# Antibody Fv mutations against 4a-hydroxytetrahydrobiopterin dehydratase

The target is a eukaryotic 4a-hydroxytetrahydrobiopterin dehydratase.

Target sequence: CGRDTPLLPADVVAARLPFLPDWALSDDGKAISRSFVAKNWGAAMAFINAASEVCEDEGHHPDLHLTNWRDVRVVLSTHAVGGLTLPDLVLAAKLDTVEVE

Starting Fv, with heavy (HC) and light (LC) chains each numbered sequentially: VH: EVQLVESGGGLIQPGGSLRLSCSASEFTLRDGAVTWVRQAPGKGLEWVSIIFPRGKTSYADSVKGRFSISRDDSRNTLYLQMNSLRAEDTAVYYCARHSFSESDGPGGTLEVIWGQGTMVTVSS VL: QSALTQPPSASGSPGQSVTISCTGTRSDIGGGNAVSWYQQHPGKAPKLIISETSKRASGVPARFSGSKSGNRASLTVSGLQTEDEADYYCSSFKKGENQLVFGTGTKVTVL

Computed backbone of the complex, before any changes:
Amino acid sequence: CGRDTPLLPADVVAARLPFLPDWALSDDGKAISRSFVAKNWGAAMAFINAASEVCEDEGHHPDLHLTNWRDVRVVLSTHAVGGLTLPDLVLAAKLDTVEVE
Amino acid sequence: EVQLVESGGGLIQPGGSLRLSCSASEFTLRDGAVTWVRQAPGKGLEWVSIIFPRGKTSYADSVKGRFSISRDDSRNTLYLQMNSLRAEDTAVYYCARHSFSESDGPGGTLEVIWGQGTMVTVSS
Amino acid sequence: QSALTQPPSASGSPGQSVTISCTGTRSDIGGGNAVSWYQQHPGKAPKLIISETSKRASGVPARFSGSKSGNRASLTVSGLQTEDEADYYCSSFKKGENQLVFGTGTKVTVL
């Protein structure tokens, strides 16, 4: 995702968010995030490793947070343009298919 | 062939229960949001329920507490368990899968695949 | 969960234009919600023709167009053809509820 990727208009984001119900829009509209509590450390790491492969394939990378040994939070935004772009939403949808135990 | 096929409809008395199935061919149900939509004879489309890829569900107020949507990923099949059936539940029940295809570039275009429908008749 | 309001019928001669309205509230149309339109021929399952308010689905002719202003969405069929005779439904998600809502439906007759 490069510097010339356009910011998404708010209405385009609004059209896509119903299909990403586990992702929350930030108060400033510039990021989306998803949080969950994995079954255990192994499950959290399995998700992170599988997610890493998806992110590498897409060439787009979230902030990934693992805290309290099994609390996972994923944050997507396009830092180069200071907000949400289509790759953020595409990656969110692809991460929704990654198994979580 | 890419398709959804509903089954399990039939005639049932009020207060009874029925389970509908919706089997997918040549695509994975879990890759998108899957819905049940019903249409009473001669009437319009009415949304019933939805399940998202991660398993979150939502229901129309008219069926909440009586109907339960579920998905069996190993069988690639969607279910609708209908309990405490009423005459107003009489309808053709369709399943439909919503997904975004990437064929038109990043973010894609919404695609919705519909089944043929299965008839549920609730009558004494 | 109120249905979106559509006129029950609309008609036109071949080659003319028909516009179908879909009226809701701020929670389902007016608040930035995306609107979809479906076509249903008798005895058939619905088919998506417009998504994201104005984006034609794959294979849908350019004579179909969608728009939205305030709490009202519109589907226009220009250059009406006999195969366009069908029932048409709008649809959207209610804001913040993960609930889909359909319009009441409009029967289009080609004269």

All structures and effects on binding are computed rather than measured, reflecting how a structure prediction model judges the interface.

## 1. HC Arg54Leu

HC Arg54Leu is predicted to be neutral, and the starting design is retained. In CDR-H2, arginine forms a salt bridge with target Asp22 and rests against target Asp96 and the like-charged Arg34. Leucine touches all three without the attraction or the repulsion, suggesting that positive charge is dispensable if packing survives.

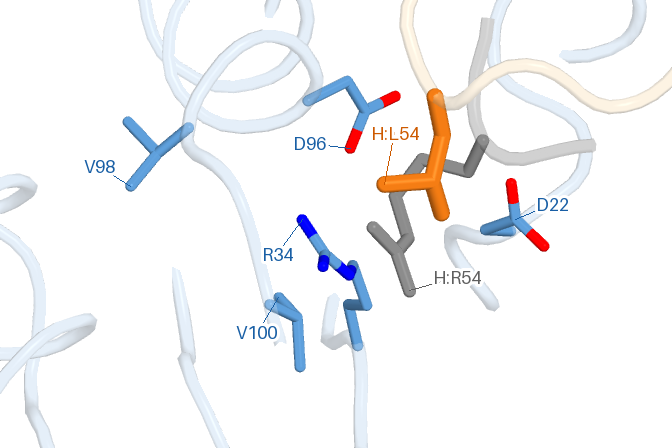
HC Arg54Leu, with the old side chain in gray, the new one in orange and target residues, including Asp22, Arg34 and Asp96, in blue. These views use one predicted model apiece and draw its polar contacts as dashes; the text follows the consensus of the predictions, so the two can differ.

## 2. HC Arg54Lys

The HC Arg54Lys mutant is predicted to bind more weakly than the starting design. Lysine keeps the charge, but the model cannot place this mutant reliably. Its slender side chain may pack against target Asp22, Arg34 and Asp96 less well than a flat guanidinium group or a branched leucine.

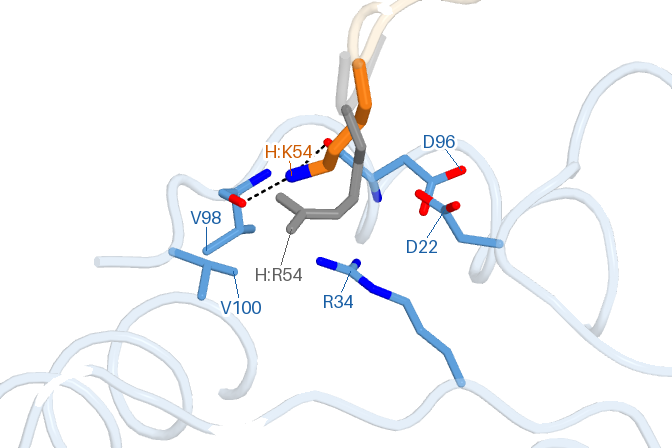
HC Arg54Lys near target Asp22, Arg34 and Asp96.

## 3. LC Phe93Ser

LC Phe93Ser comes out behind the starting design in the prediction. The CDR-L3 phenylalanine lies against Pro18 and Phe19 in a target helix. The mutant's binding geometry is uncertain, but a small, polar serine probably leaves this hydrophobic patch poorly covered.

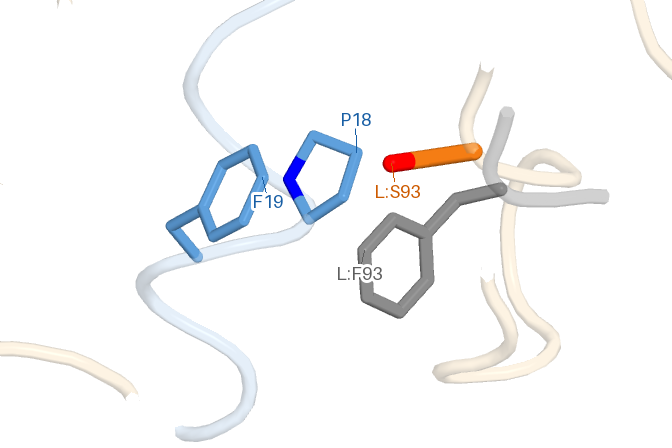
LC Phe93Ser beside target Pro18 and Phe19.

## 4. HC Phe52Gly

Relative to the starting design, HC Phe52Gly is predicted to weaken binding greatly. The CDR-H2 ring contacts target Phe19 and Pro21, and no dependable pose emerges without it. Glycine removes the whole nonpolar side chain and may also loosen the loop.

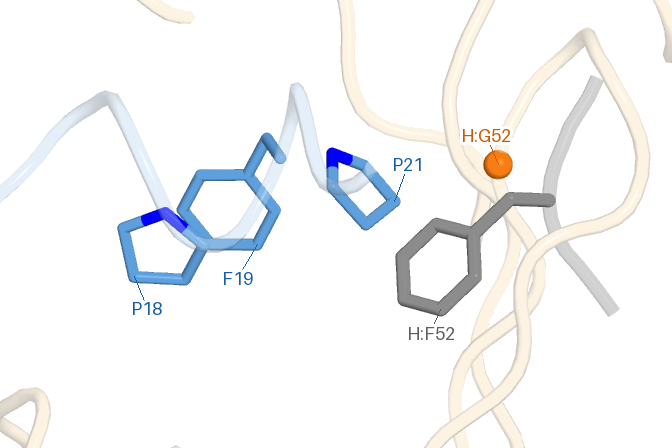
HC Phe52Gly with target Pro18, Phe19 and Pro21.

## 5. HC Phe52Leu

HC Phe52Leu is inferior by the score, so the starting design remains the best so far. The modelled complex is too uncertain to assign contacts. Since leucine is also hydrophobic, spanning target Phe19 and Pro21 appears to require the reach or flat face of the ring.

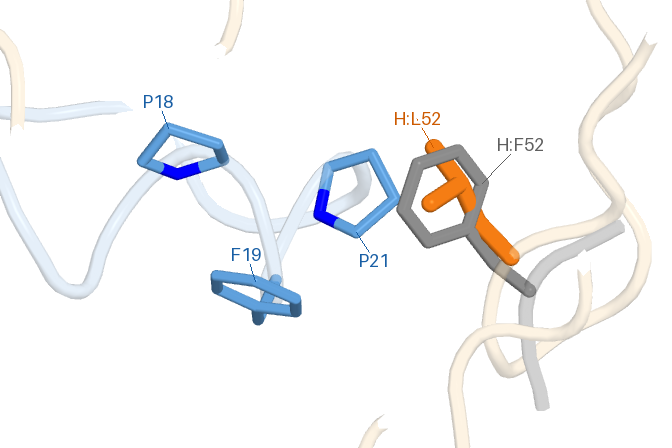
HC Phe52Leu laid onto the earlier design's pose, with target Pro18, Phe19 and Pro21.

## 6. LC Ala57Pro

LC Ala57Pro is predicted to strengthen binding and is carried forward. Neither residue at this CDR-L2 position makes consistent contact with the target, although HC Phe100 gains packing against target Val90. Proline may restrain the local backbone, but the contacts offer no direct explanation.

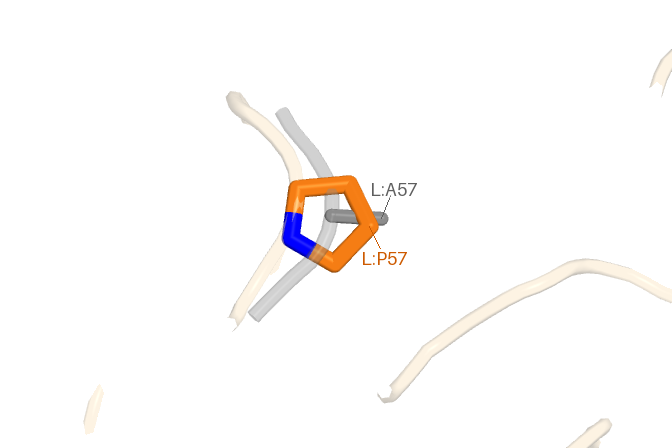
LC Ala57Pro, with the old binder laid onto the new pose and no target residue close enough to draw.

## 7. HC Arg54Asp

Added to the LC Ala57Pro design, HC Arg54Asp is predicted to be strongly deleterious. The mutant has no reliable placement. Aspartate would put a short, negative side chain where arginine meets target Asp22 and Asp96, and their repulsion plausibly outweighs any attraction to target Arg34. Uncharged leucine faces no such penalty.

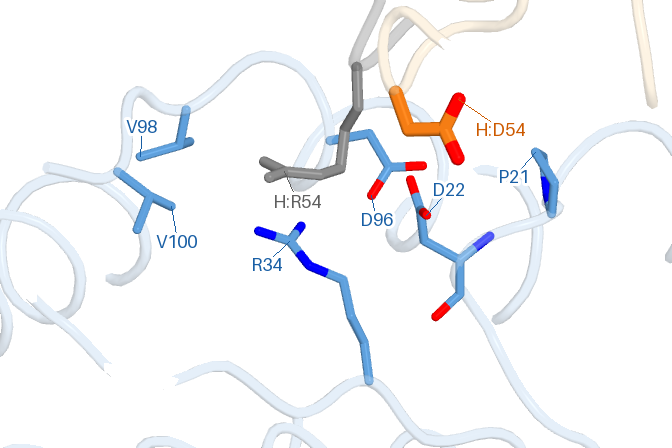
HC Arg54Asp laid onto the earlier design's pose, near target Asp22, Arg34 and Asp96.

## 8. HC Glu102Ala

HC Glu102Ala comes out about level with the best design so far in the prediction and is not adopted. The CDR-H3 glutamate leans on target Leu86, which alanine only grazes. This contact between a charged side chain and a hydrophobic one seems to contribute little.

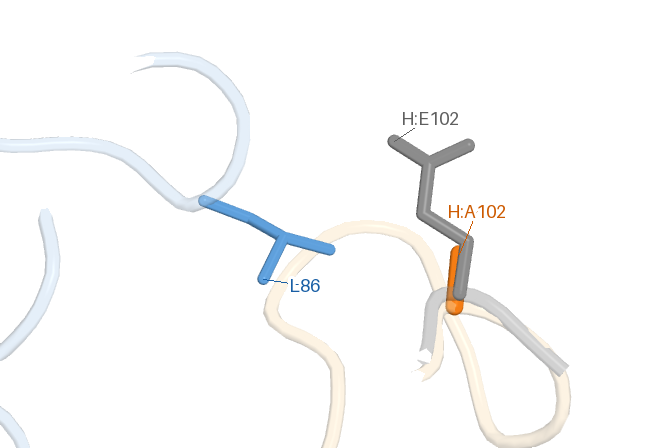
HC Glu102Ala next to target Leu86.

## 9. LC Phe93Met

The LC Phe93Met mutant is predicted to bind more tightly, and the mutation joins LC Ala57Pro. Methionine preserves the contacts with target Pro18 and Phe19. Together with the serine result, this suggests that the site needs nonpolar bulk, and that a flexible chain may fit it better than a rigid ring.

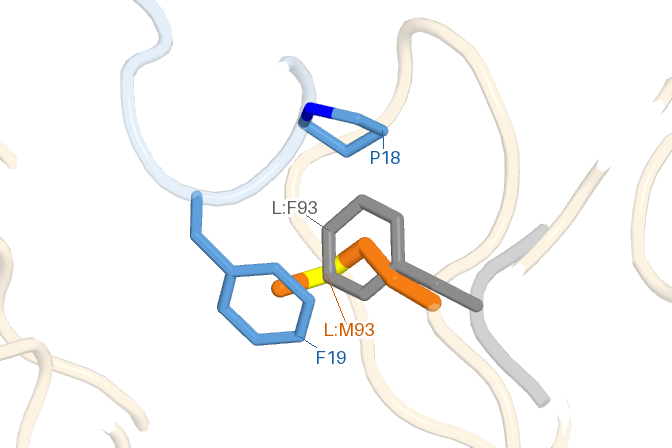
LC Phe93Met beside target Pro18 and Phe19.

## 10. HC Arg30Ser

HC Arg30Ser is predicted to be beneficial and is kept alongside LC Ala57Pro/Phe93Met. The CDR-H1 arginine pairs with target Glu99 in the starting design, but by this stage only rests on target Thr97. Serine scarcely reaches that threonine, so the contacts do not explain the gain. Shedding a long, unpaired charged side chain may help.

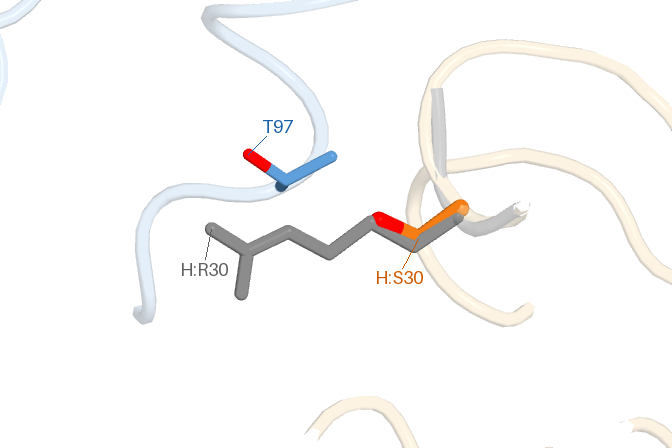
HC Arg30Ser next to target Thr97.

## 11. HC Phe52Gly

In the updated background, HC Phe52Gly falls far behind the best design so far in the prediction. Packing with target Phe19 and Pro21 disappears at this position, as do the salt bridges from HC Asp31 to target Lys94 and from HC Lys56 to target Asp22. A new contact between HC Pro53 and target Asp96 does not compensate. The ring may therefore also position the surrounding loops.

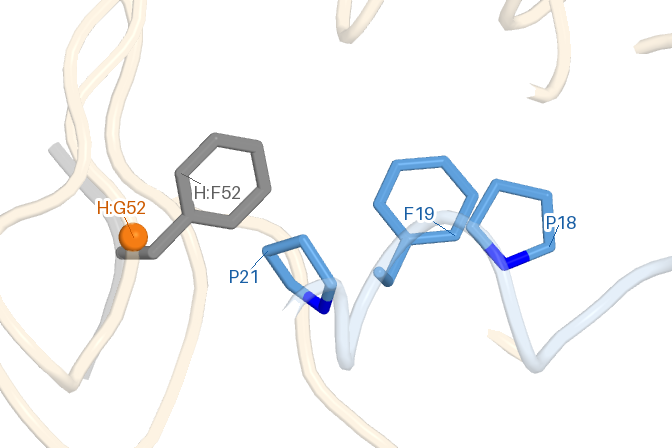
HC Phe52Gly with target Pro18, Phe19 and Pro21.

## 12. LC Asn98Ile

Weaker binding is predicted for LC Asn98Ile than for the best design so far. Both residues at this CDR-L3 position merely brush target Pro21, so the added hydrophobicity brings no new packing. The salt bridge between HC Lys56 and target Asp22 is lost, which points to an indirect effect.

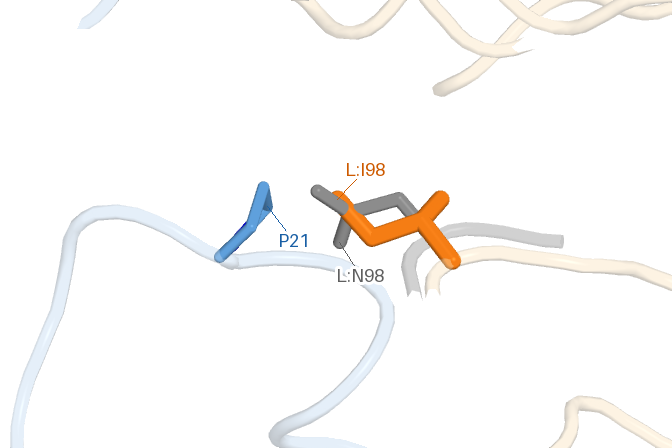
LC Asn98Ile near target Pro21.

## 13. HC Ala33Tyr

By the score, HC Ala33Tyr is far inferior to the best design so far. The CDR-H1 alanine makes only glancing contact with target Phe19, and the mutant's pose is unresolved. Other binder side chains already surround that target ring, probably leaving too little room for tyrosine.

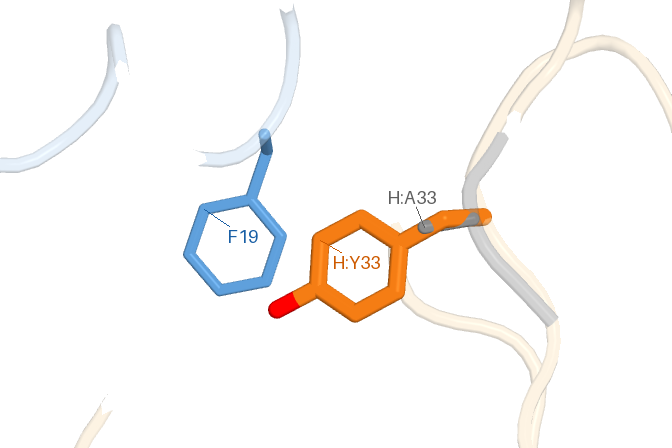
HC Ala33Tyr laid onto the earlier design's pose, with target Phe19.

## 14. HC Phe52Leu

Applied to the best design so far, HC Phe52Leu is predicted to weaken binding sharply. Leucine still meets target Pro21 but loses target Phe19. This supports the inference that contact between the two aromatic rings is central to this position.

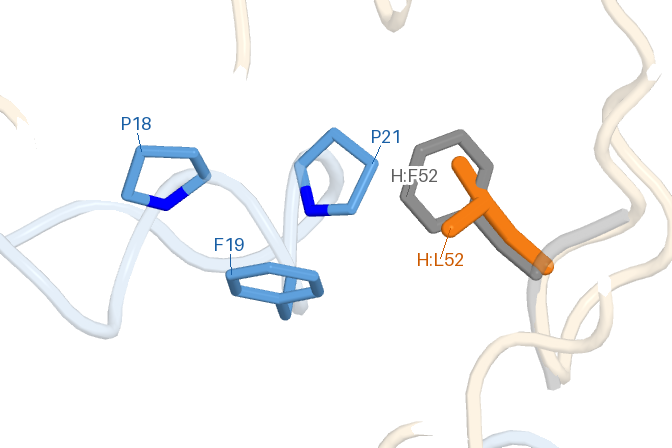
HC Phe52Leu with target Pro18, Phe19 and Pro21.

## 15. HC Pro106Asn

HC Pro106Asn is predicted to be deleterious and is not retained. The CDR-H3 proline sits against Pro6 in a target loop, whereas asparagine hardly touches it. The cost may reflect lost nonpolar contact, a more mobile CDR-H3, or both.

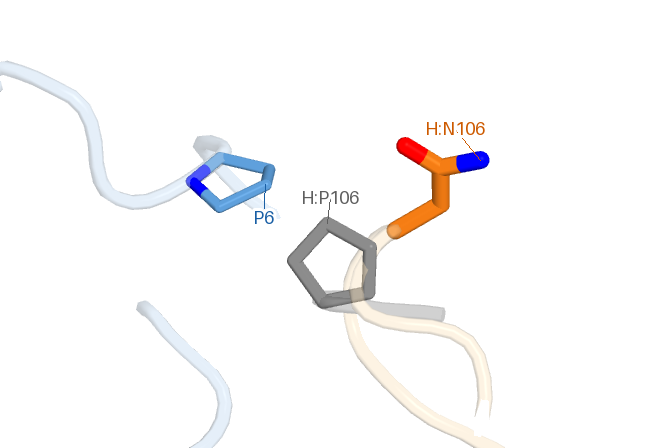
HC Pro106Asn next to target Pro6.

## 16. LC Glu52Tyr

The LC Glu52Tyr mutant is predicted to bind much more weakly than the best design so far. The CDR-L2 glutamate lies against target Arg16 and forms a salt bridge with it. No trustworthy pose is obtained with tyrosine, whose lack of charge and greater bulk are both plausible causes.

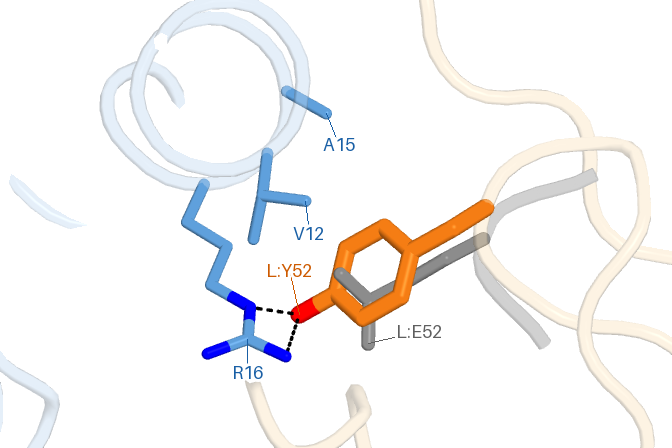
LC Glu52Tyr with target Val12, Ala15 and Arg16.

## Final design and target preferences

The best design overall combines HC Arg30Ser with LC Ala57Pro/Phe93Met. It comes out far ahead of the starting design in the prediction, with a confidently modelled interface.

Final sequence: VH: EVQLVESGGGLIQPGGSLRLSCSASEFTLSDGAVTWVRQAPGKGLEWVSIIFPRGKTSYADSVKGRFSISRDDSRNTLYLQMNSLRAEDTAVYYCARHSFSESDGPGGTLEVIWGQGTMVTVSS VL: QSALTQPPSASGSPGQSVTISCTGTRSDIGGGNAVSWYQQHPGKAPKLIISETSKRPSGVPARFSGSKSGNRASLTVSGLQTEDEADYYCSSMKKGENQLVFGTGTKVTVL

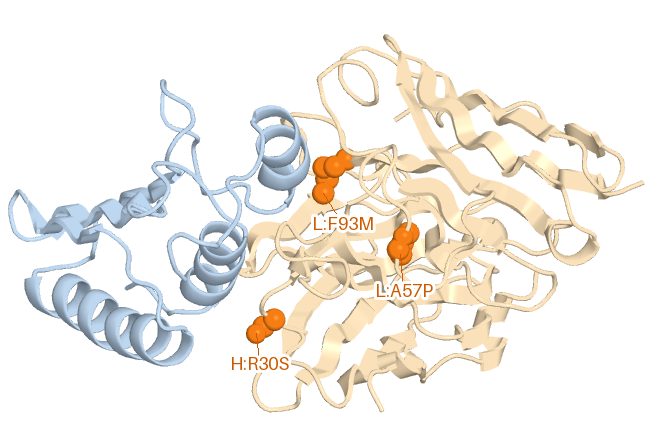
The final complex, with the target in pale blue, the binder in pale orange and the side chains changed by HC Arg30Ser and LC Ala57Pro/Phe93Met as orange spheres.

The predictions favor a largely nonpolar enclosure around target Pro18, Phe19 and Pro21. It calls for an aromatic ring at HC 52, nonpolar bulk at LC 93, preferably methionine, and probably a small residue at HC 33. HC His98 and HC Leu110 also contact target Phe19, and HC Phe100 covers target Leu20, Leu89 and Val90, although these binder positions are untested.

Target Arg16 appears to be the polar anchor, pairing with an acidic residue at LC 52 and hydrogen bonding to the backbone of HC Gly107 and Gly108. HC Asp31 and HC Lys56 add salt bridges to target Lys94 and Asp22, respectively. Elsewhere, the predictions favor proline at HC 106 and LC 57, serine over arginine at HC 30, and arginine or leucine at HC 54. They disfavor shrinking HC Phe52, tyrosine at HC 33 or LC 52, serine at LC 93, isoleucine at LC 98, and lysine or especially aspartate at HC 54.